# Binder edits against a DUF4268 domain-containing protein

The target is a DUF4268 domain-containing protein from Natronobacterium gregoryi.

Target sequence: MTFGAGISGVSFGWVFHGETEFSVELYIDAGDAEQNNAIFESLKEDQTTIESNLETEVVWEPLPNGRACRIKVPRPTPAPVEELTPDEQNELIDWGTNQMDAFREVIEPRLTQF

Starting minibinder sequence: QISAKRRARERRNKAAKKFLKGLGLKYIFDPKKNLFYIQVKNKKAFKKVLRYKFKSGIKVRIEFSEGKDILQ

Predicted complex (target, then binder):
């Protein structure tokens, strides 16, 4: 069950796993593997444009065994998120909000055809 | 000993659930993955969740649901 981005099973989110990576992600699990792959590959055709508009490289993870696909912008953290200092937390929050705004602005228009 | 580990996990999860309920946030907890899926509707809620000190081993996915669905 996901809290969607307007398609059942496609959602934007911030993710951390108690390790030193924090990410802004699009998670694609919209019904079946064929539909998930169709969405993923459609976005992947625009990979260069998407990454240029975001001014960052993006990690493109097709997850065929799990049916879901994932597209993420990772950010290393100096410690697990729960161990960050207040200043480090503030920097991560600022980065996370700005990156989410950019990520959604670039990707949401490309999702309207589904 | 298993009982002690189980009770410690339950205390960690109980505190996080109380925090989320206190903010009125919708969440799903997957006990197999030790993972909270948390819905936030604005950046203020995201900020509050990110500042909460989840215990080691708890995984978090914060889904952002602000704005209108454009892919209806």
């Amino acid at each position: 069950m996901t809290f969607g981005a307007g398609i059942s099973g496609v959602s934007f989110g911030w993710v951390f796993h108690g390790e030193t990576e924090f990410s802004v992600e699009l998670y694609i699990d919209a019904g079946d593997a064929e539909q998930n792959n169709a969405i993923f590959e459609s976005l992947k055709e625009d990979q260069t444009t998407i990454e240029s508009n975001l001014e960052t490289e993006v990690v493109w993870e097709p997850l065929p065994n799990g049916r879901a696909c994932r597209i993420k912008v990772p950010r290393p953290t100096p410690a697990p998120v729960e161990e960050l200092t207040p200043d480090e937390q503030n920097e991560l929050i600022d980065w996370g909000t700005n990156q989410m705004d950019a990520f959604r602005e670039v990707i949401e228009p490309r999702l309207t055809q589904f | 000993q298993i009982s002690a580990k189980r009770r410690a996990r339950e205390r960690r999860n109980k505190a996080a659930k109380k925090f989320l309920k206190g903010l009125g946030l919708k969440y799903i907890f997957d006990p197999k993955k030790n993972l909270f899926y948390i819905q936030v509707k604005n950046k203020k809620a995201f900020k509050k969740v990110l500042r909460y000190k989840f215990k080691s081993g708890i995984k978090v996915r914060i889904e952002f649901s602000e704005g209108k669905d454009i892919l209806q």

All structures and binding effects described here are computed, not measured.

## Mutant 1

In p.Leu71Trp/p.Gln72Glu, the edited binder leucine rests against target Thr112, while the glutamine grazes Gly6. The predicted effect is negative. Neither new loop residue holds a steady contact, and the binder shifts, possibly weakening its hold around target Phe3.

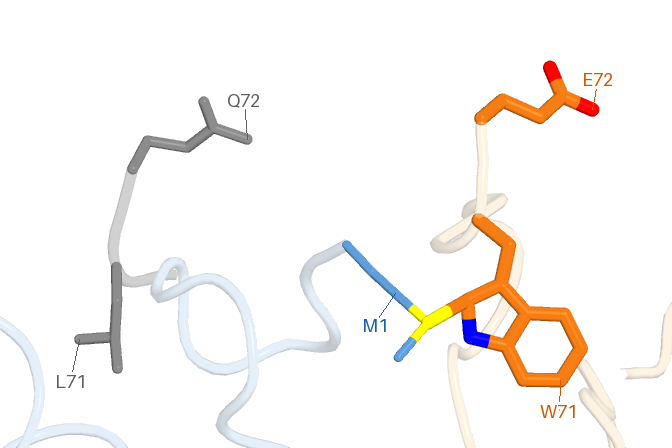
Edits p.Leu71Trp/p.Gln72Glu near target Met1, with the old binder overlaid on the new pose (old side chains gray, new orange, target blue). Each close-up shows one of several predicted models, with close polar atoms joined by dashes; only those that persist from model to model count as bonds in the text.

## Mutant 2

For p.Lys43His/p.Phe64Tyr, the original Lys43 touches target Thr97 and forms a salt bridge with Asp101. Binder Phe64 pairs its backbone with target Phe12 and lies against Trp14, Met100 and Arg104. The combination is predicted to be damaging. The histidine hydrogen-bonds to Asp101 and the tyrosine keeps the same partners, so local contacts explain little, although the pose shifts.

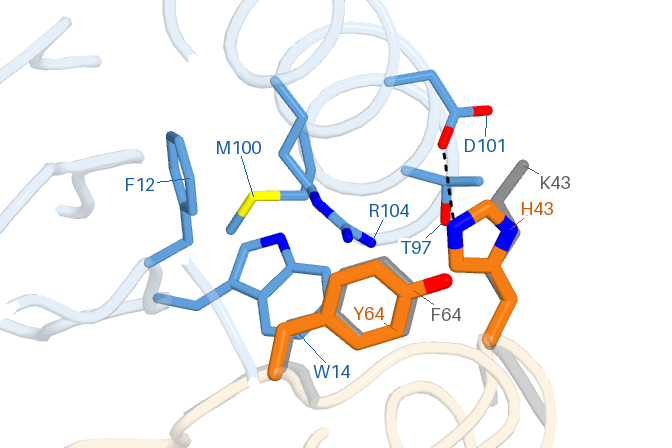
Edits p.Lys43His/p.Phe64Tyr with target Trp14, Thr97, Asp101 and Arg104.

## Mutant 3

The edits p.Gln39Glu/p.Leu50Arg replace a glutamine touching target Phe3 and a helix leucine nestled among target Phe16, Phe22, Val81, Leu92 and Ile93. The predicted effect is strongly negative, and no reliable complex emerges. Burying a charge in this hydrophobic pocket is a plausible cause.

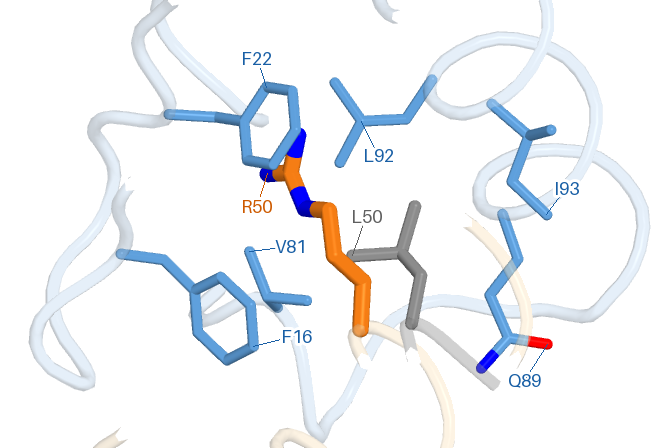
Edit p.Leu50Arg overlaid on the earlier pose, with target Phe16, Phe22 and Ile93.

## Mutant 4

In p.Lys47Glu/p.Val60Pro/p.Arg61Ile/p.Leu71Ile, the original Lys47 touches target Ile93, Val60 pairs its backbone with target Phe16, and Leu71 meets target Thr112. Binder Arg61 lies against target Val15 and Tyr27 and forms a salt bridge with Glu25. The set is predicted to be highly damaging. The binder shifts, losing the Phe16 pairing and the Tyr27, Glu25 and Thr112 contacts. Proline may distort the binding strand, though its effect is not isolated.

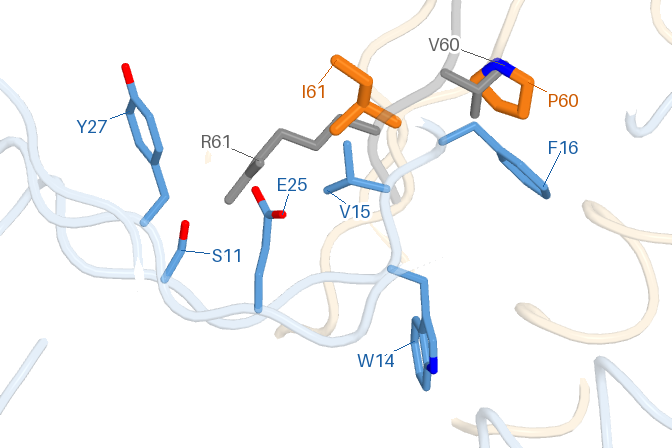
Edits p.Val60Pro/p.Arg61Ile with target Val15, Phe16, Glu25 and Tyr27.

## Mutant 5

With p.Leu50Phe/p.Arg61Gln, the leucine in the target's Phe16/Phe22 pocket and the arginine paired with target Glu25 change together. The edits are predicted to be tolerated, but are not carried forward. The phenylalanine stays in the pocket, reaching target Leu84 and Gln89, while the glutamine retains only Val15. The pocket apparently accepts a larger hydrophobic group, and the salt bridge seems dispensable.

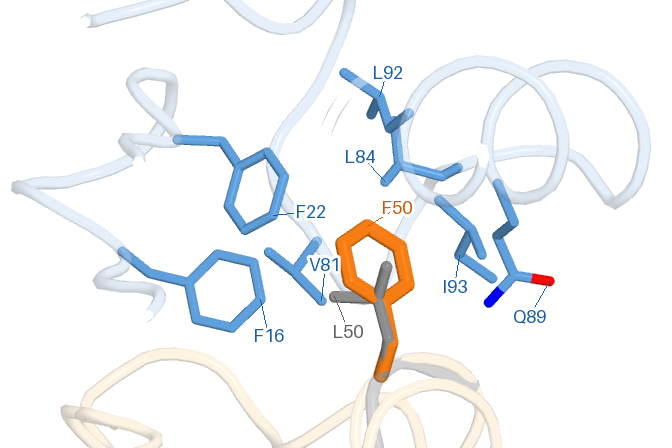
Edit p.Leu50Phe with target Phe16, Phe22, Leu84, Gln89 and Ile93.

## Mutant 6

The pair p.Ile62Tyr/p.Phe64Leu alters strand residues that hydrogen-bond through their backbones to target Trp14 and Phe12, respectively. Both side chains lean on Trp14. A strongly negative effect is predicted, with no dependable binding mode. Added bulk at 62 or loss of the ring at 64 may spoil the fit around the tryptophan.

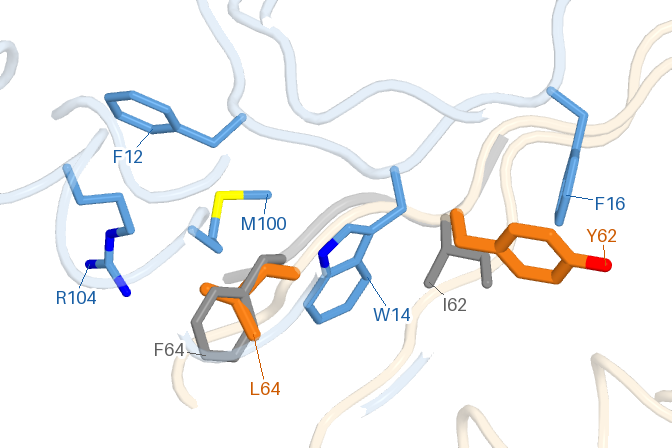
Edits p.Ile62Tyr/p.Phe64Leu with target Phe12, Trp14 and Arg104.

## Mutant 7

Before p.Gln39Ile/p.Lys55Asn/p.Val60Phe/p.Glu66Met, binder Gln39 touches target Phe3, Lys55 brushes target Glu82, Val60 pairs with target Phe16, and Glu66 forms a salt bridge with target Arg104. The mutant is predicted to be damaging. The new residues at 39, 55 and 60 lack steady contacts. Binder Met66 takes over Phe64's former partners, including the backbone of target Phe12, suggesting that the strand slips out of register.

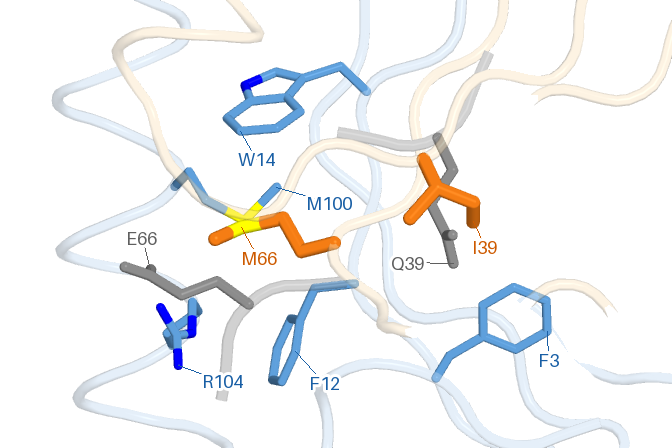
Edits p.Gln39Ile/p.Glu66Met, with the old binder overlaid on the new pose, near target Phe3, Phe12 and Trp14.

## Mutant 8

The set p.Gln39Met/p.Lys43Asp/p.Phe46Tyr/p.Phe64Leu changes the binder's contacts with target Phe3 (from 39), Asp101 (from 43) and Trp14 (from 46 and 64). Binder Phe46 also touches target Phe22, Ile93 and Thr97. The predicted effect is severely negative, leaving the binder's placement uncertain. Charge repulsion at Asp101, a buried hydroxyl at 46 and the missing ring at 64 could each contribute.

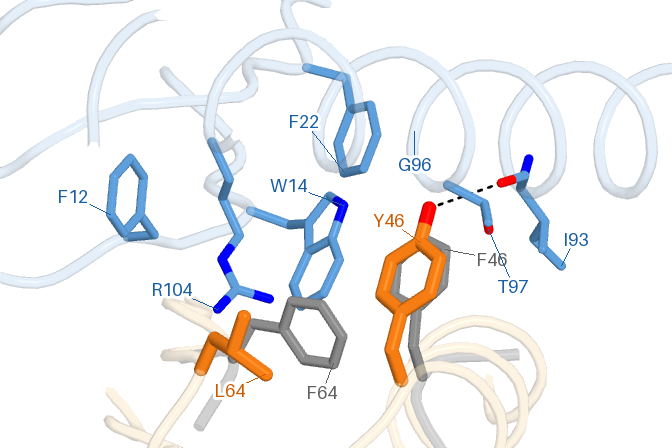
Edits p.Phe46Tyr/p.Phe64Leu with target Trp14, Phe22, Ile93 and Arg104.

## Mutant 9

In p.Ala45Gln/p.Leu71Phe, the alanine has no stable target partner and the leucine touches target Thr112. The pair is predicted to be advantageous, and this mutant becomes the parent sequence. Neither new residue steadily touches the target, so any benefit is probably indirect. The pose shifts, bringing binder Phe46, Lys47 and Lys53 against target Gly96, Thr97 and Phe16, respectively, while binder Val60 loses its backbone pairing.

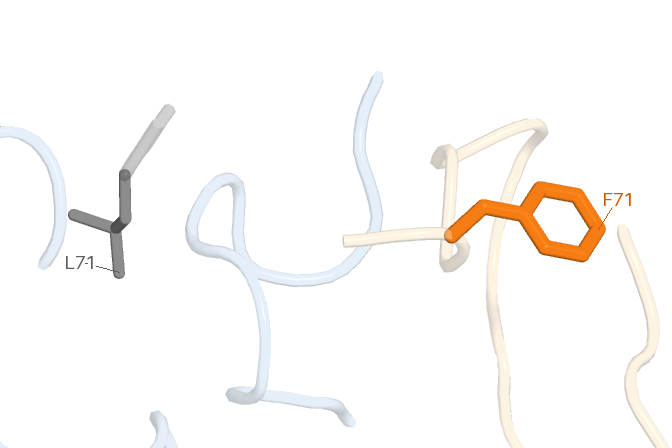
Edit p.Leu71Phe, with the old binder overlaid on the new pose and no target residue close enough to draw.

## Mutant 10

The edits p.Leu50Lys/p.Ile62Leu replace a leucine now touching target Phe16 and Ile93 and an isoleucine paired with target Trp14. They are predicted to be highly damaging, and no convincing complex is modelled. As in mutant 3, a charge in the hydrophobic pocket is suspect, although losing the strand-favoring isoleucine may also matter.

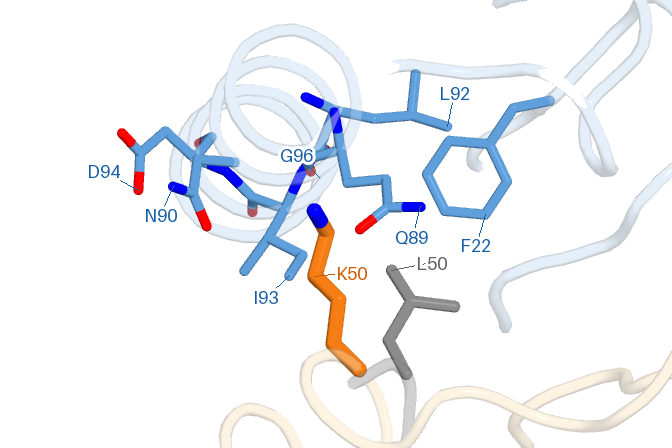
Edit p.Leu50Lys overlaid on the earlier pose, with target Phe22, Leu92 and Ile93.

## Mutant 11

For p.Lys33Glu/p.Arg51Lys/p.Glu63Phe/p.Glu66Asp, the original Lys33 has no steady partner. Binder Arg51 and Glu63 hydrogen-bond to target Asn90 and Ser11, respectively, and binder Glu66 pairs with target Arg104. The predicted effect is strongly negative, with no trustworthy pose. Phenylalanine cannot supply the side-chain hydrogen bond and aspartate has less reach, but the cause remains unresolved.

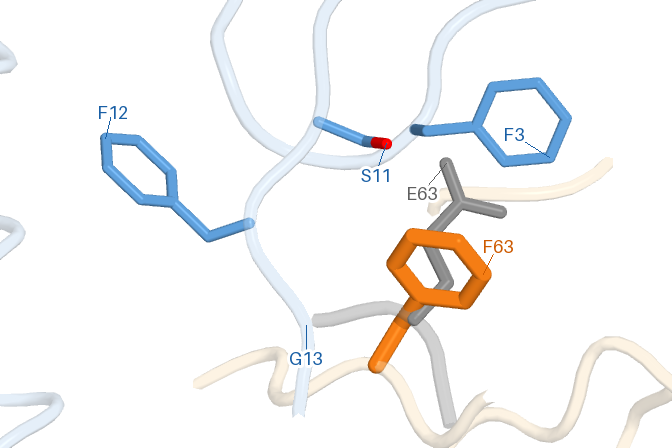
Edit p.Glu63Phe with target Phe3, Ser11, Phe12 and Gly13.

## Mutant 12

In p.Lys43Ile/p.Arg61Glu/p.Glu66Asp/p.Lys68Pro, the first three original residues engage target Thr97/Asp101, Val15/Tyr27 and Arg104, respectively, while Lys68 has no lasting contact. This combination is predicted to be very damaging. The binder adopts another pose, with its Ile43 on target Trp14, Glu61 by target His17 and Gly18, and Asp66 by target Phe3. Losing the salt bridges may help displace it.

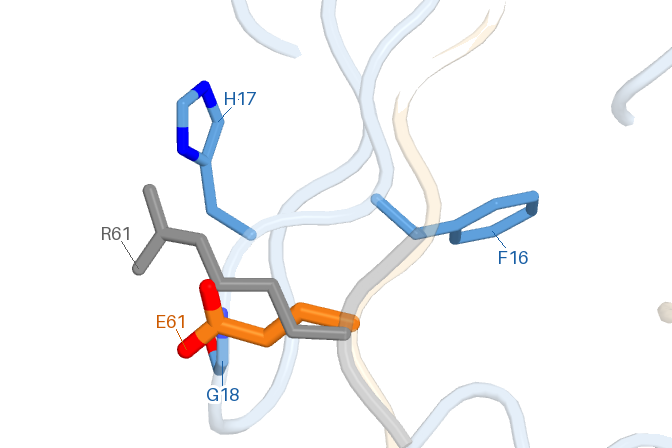
Edit p.Arg61Glu, with the old binder overlaid on the new pose, near target Phe16, His17 and Gly18.

## Mutant 13

The set p.Arg51Lys/p.Glu63Asn/p.Glu66Asn/p.Lys68Asn revisits the binder's polar links to target Asn90, Ser11 and Arg104, along with the unengaged Lys68. A large negative effect is predicted, and the binder finds no well-defined position. Asparagine is shorter than glutamate and uncharged, so it may fail to sustain the links from 63 and 66.

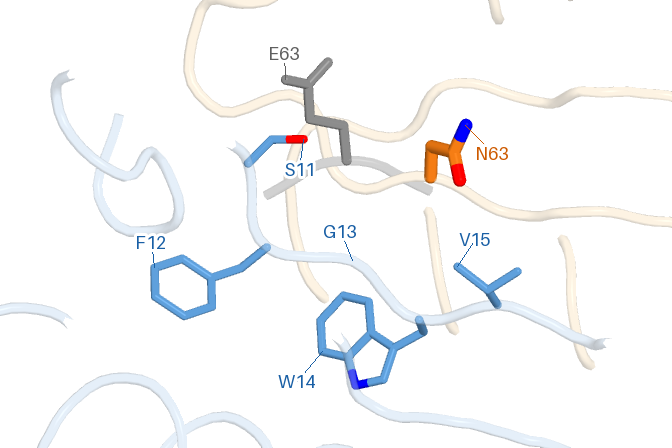
Edit p.Glu63Asn with target Ser11, Phe12, Gly13 and Trp14.

## Mutant 14

With p.Phe64Tyr/p.Glu66Lys, the edits fall on a ring touching target Phe12, Trp14, Met100 and Arg104 and a glutamate paired with that arginine. The pair is predicted to be severely damaging. The tyrosine keeps most contacts, but the lysine puts a positive charge beside Arg104 and the pose shifts. Repulsion is the likeliest explanation.

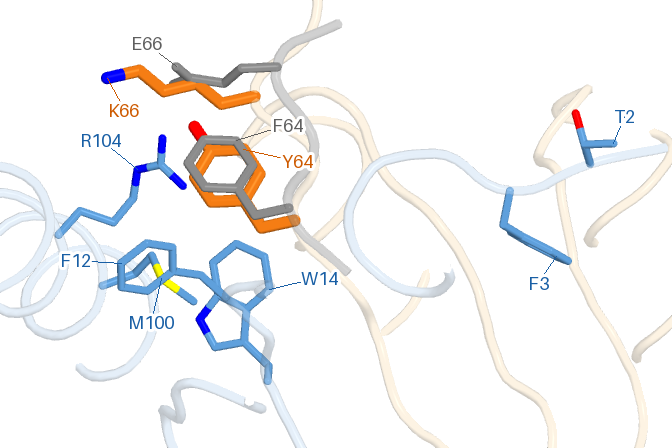
Edits p.Phe64Tyr/p.Glu66Lys with target Phe12, Trp14, Met100 and Arg104.

## Mutant 15

Before p.Lys43His/p.Lys47Arg/p.Leu50Met/p.Arg61Thr, binder Lys43 engages target Thr97 and Asp101, Lys47 touches target Ile93 and Thr97, Leu50 meets target Phe16 and Ile93, and Arg61 lies on target Val15 and Tyr27. The predicted effect is positive, making this the new parent sequence.

The histidine hydrogen-bonds to Asp101, the new arginine keeps Ile93, and the methionine additionally reaches target Phe22. The threonine only skims the target, and binder Arg51 loses its contacts. Flexible methionine may fill the pocket better, and threonine suits a strand, but no edit can be credited alone.

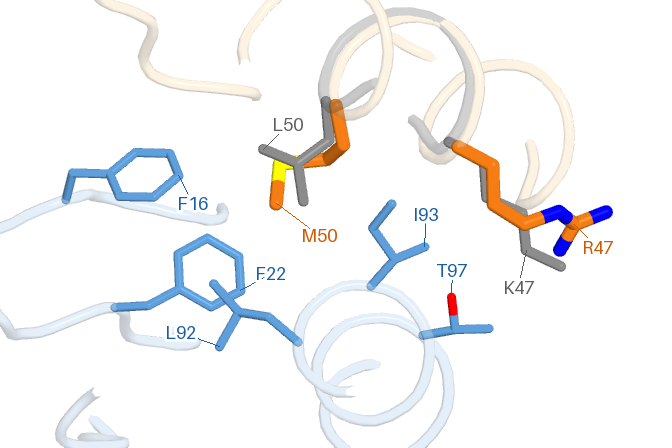
Edits p.Lys47Arg/p.Leu50Met with target Phe16, Phe22, Ile93 and Thr97.

## Mutant 16

In p.Lys26Gln/p.Tyr37Ile/p.Gln39Val/p.Ile62Asp, the first three original residues lie near target Met1 or Phe3, while Ile62 pairs with target Trp14. The mutant is predicted to be highly damaging. The binder docks differently, and its Asp62 merely grazes target Val15, Phe16 and His17. Aspartate probably suits neither the strand nor the tryptophan's nonpolar face.

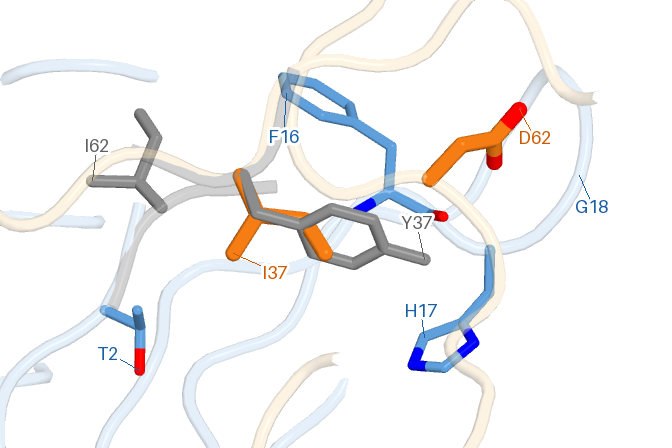
Edits p.Tyr37Ile/p.Ile62Asp, with the old binder overlaid on the new pose, near target Thr2, Phe16 and His17.

## Mutant 17

For p.Gln45Leu/p.Arg47Lys/p.Thr61Glu/p.Glu63Tyr, the original Gln45 has no steady partner, Arg47 touches target Ile93, and Thr61 brushes target Trp14 and Val15. Binder Glu63 touches target Phe3 and Ser11 and hydrogen-bonds to the Gly4 backbone. The predicted effect is strongly negative. The new tyrosine lies along target Ser11 to Gly13 without that hydrogen bond, and binder Phe46, Lys53 and Phe54 lose contacts as the pose shifts. The missing polar anchor may contribute.

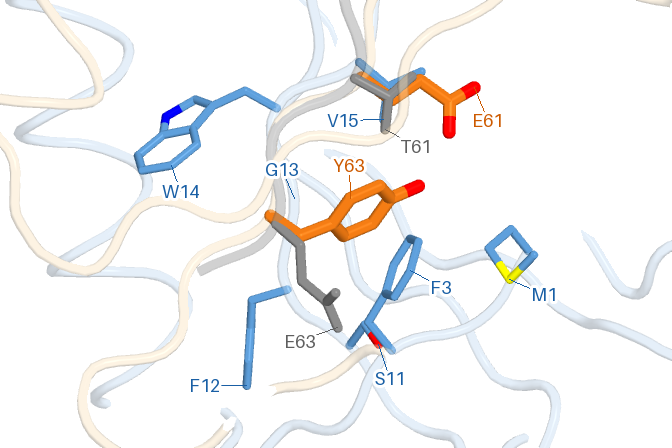
Edits p.Thr61Glu/p.Glu63Tyr with target Phe3, Ser11, Gly13 and Val15.

## Mutant 18

The pair p.Phe64Tyr/p.Gly67Glu changes the ring against target Phe12, Trp14 and Arg104 and a loop glycine without steady contacts. It is predicted to be tolerated, and the parent sequence is retained. The tyrosine preserves those contacts and adds a hydrogen bond to Arg104, while the glutamate stays unengaged. Either ring appears to fit here, which supports charge reversal as the problem in mutant 14.

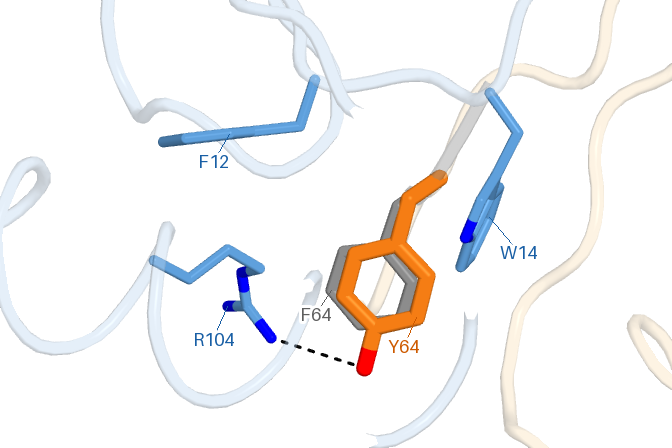
Edit p.Phe64Tyr with target Phe12, Trp14 and Arg104.

## Final design and target preferences

The best design is mutant 15, which carries p.Lys43His/p.Ala45Gln/p.Lys47Arg/p.Leu50Met/p.Arg61Thr/p.Leu71Phe. Its predicted binding is far better than that of the starting design, and its interface is modelled with confidence.

Final sequence: QISAKRRARERRNKAAKKFLKGLGLKYIFDPKKNLFYIQVKNHKQFRKVMRYKFKSGIKVTIEFSEGKDIFQ

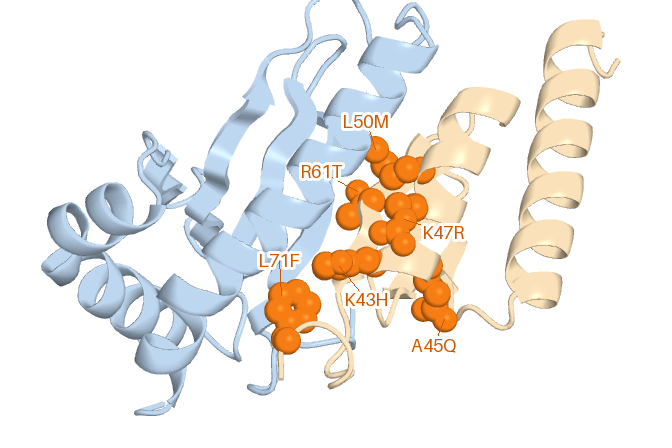
The final complex, with the target pale blue, the binder pale orange and side chains that differ from the start as orange spheres.

The predictions favor a binder strand paired with target Phe12 and Trp14, carrying isoleucine at 62, glutamate at 63 and an aromatic ring at 64. Alongside it, binder helix residues Phe46, Met50 and Phe54 cover the hydrophobic surface formed by target Trp14, Phe16, Phe22, Val81, Leu84 and Ile93. Position 50 accepts leucine, phenylalanine or methionine, and position 43 suits a hydrogen-bond donor facing target Asp101. The starting contacts from binder positions 61 and 71 appear dispensable.

The predictions disfavor charge at binder positions 50 and 62, proline in the pairing strand, and like charges facing target Asp101 or Arg104. Every mutant replacing binder Ile62, Glu63 or Glu66 fares worse, although Glu66 makes no steady contact in the final model. Because edits always come in groups, these single-position preferences remain inferences.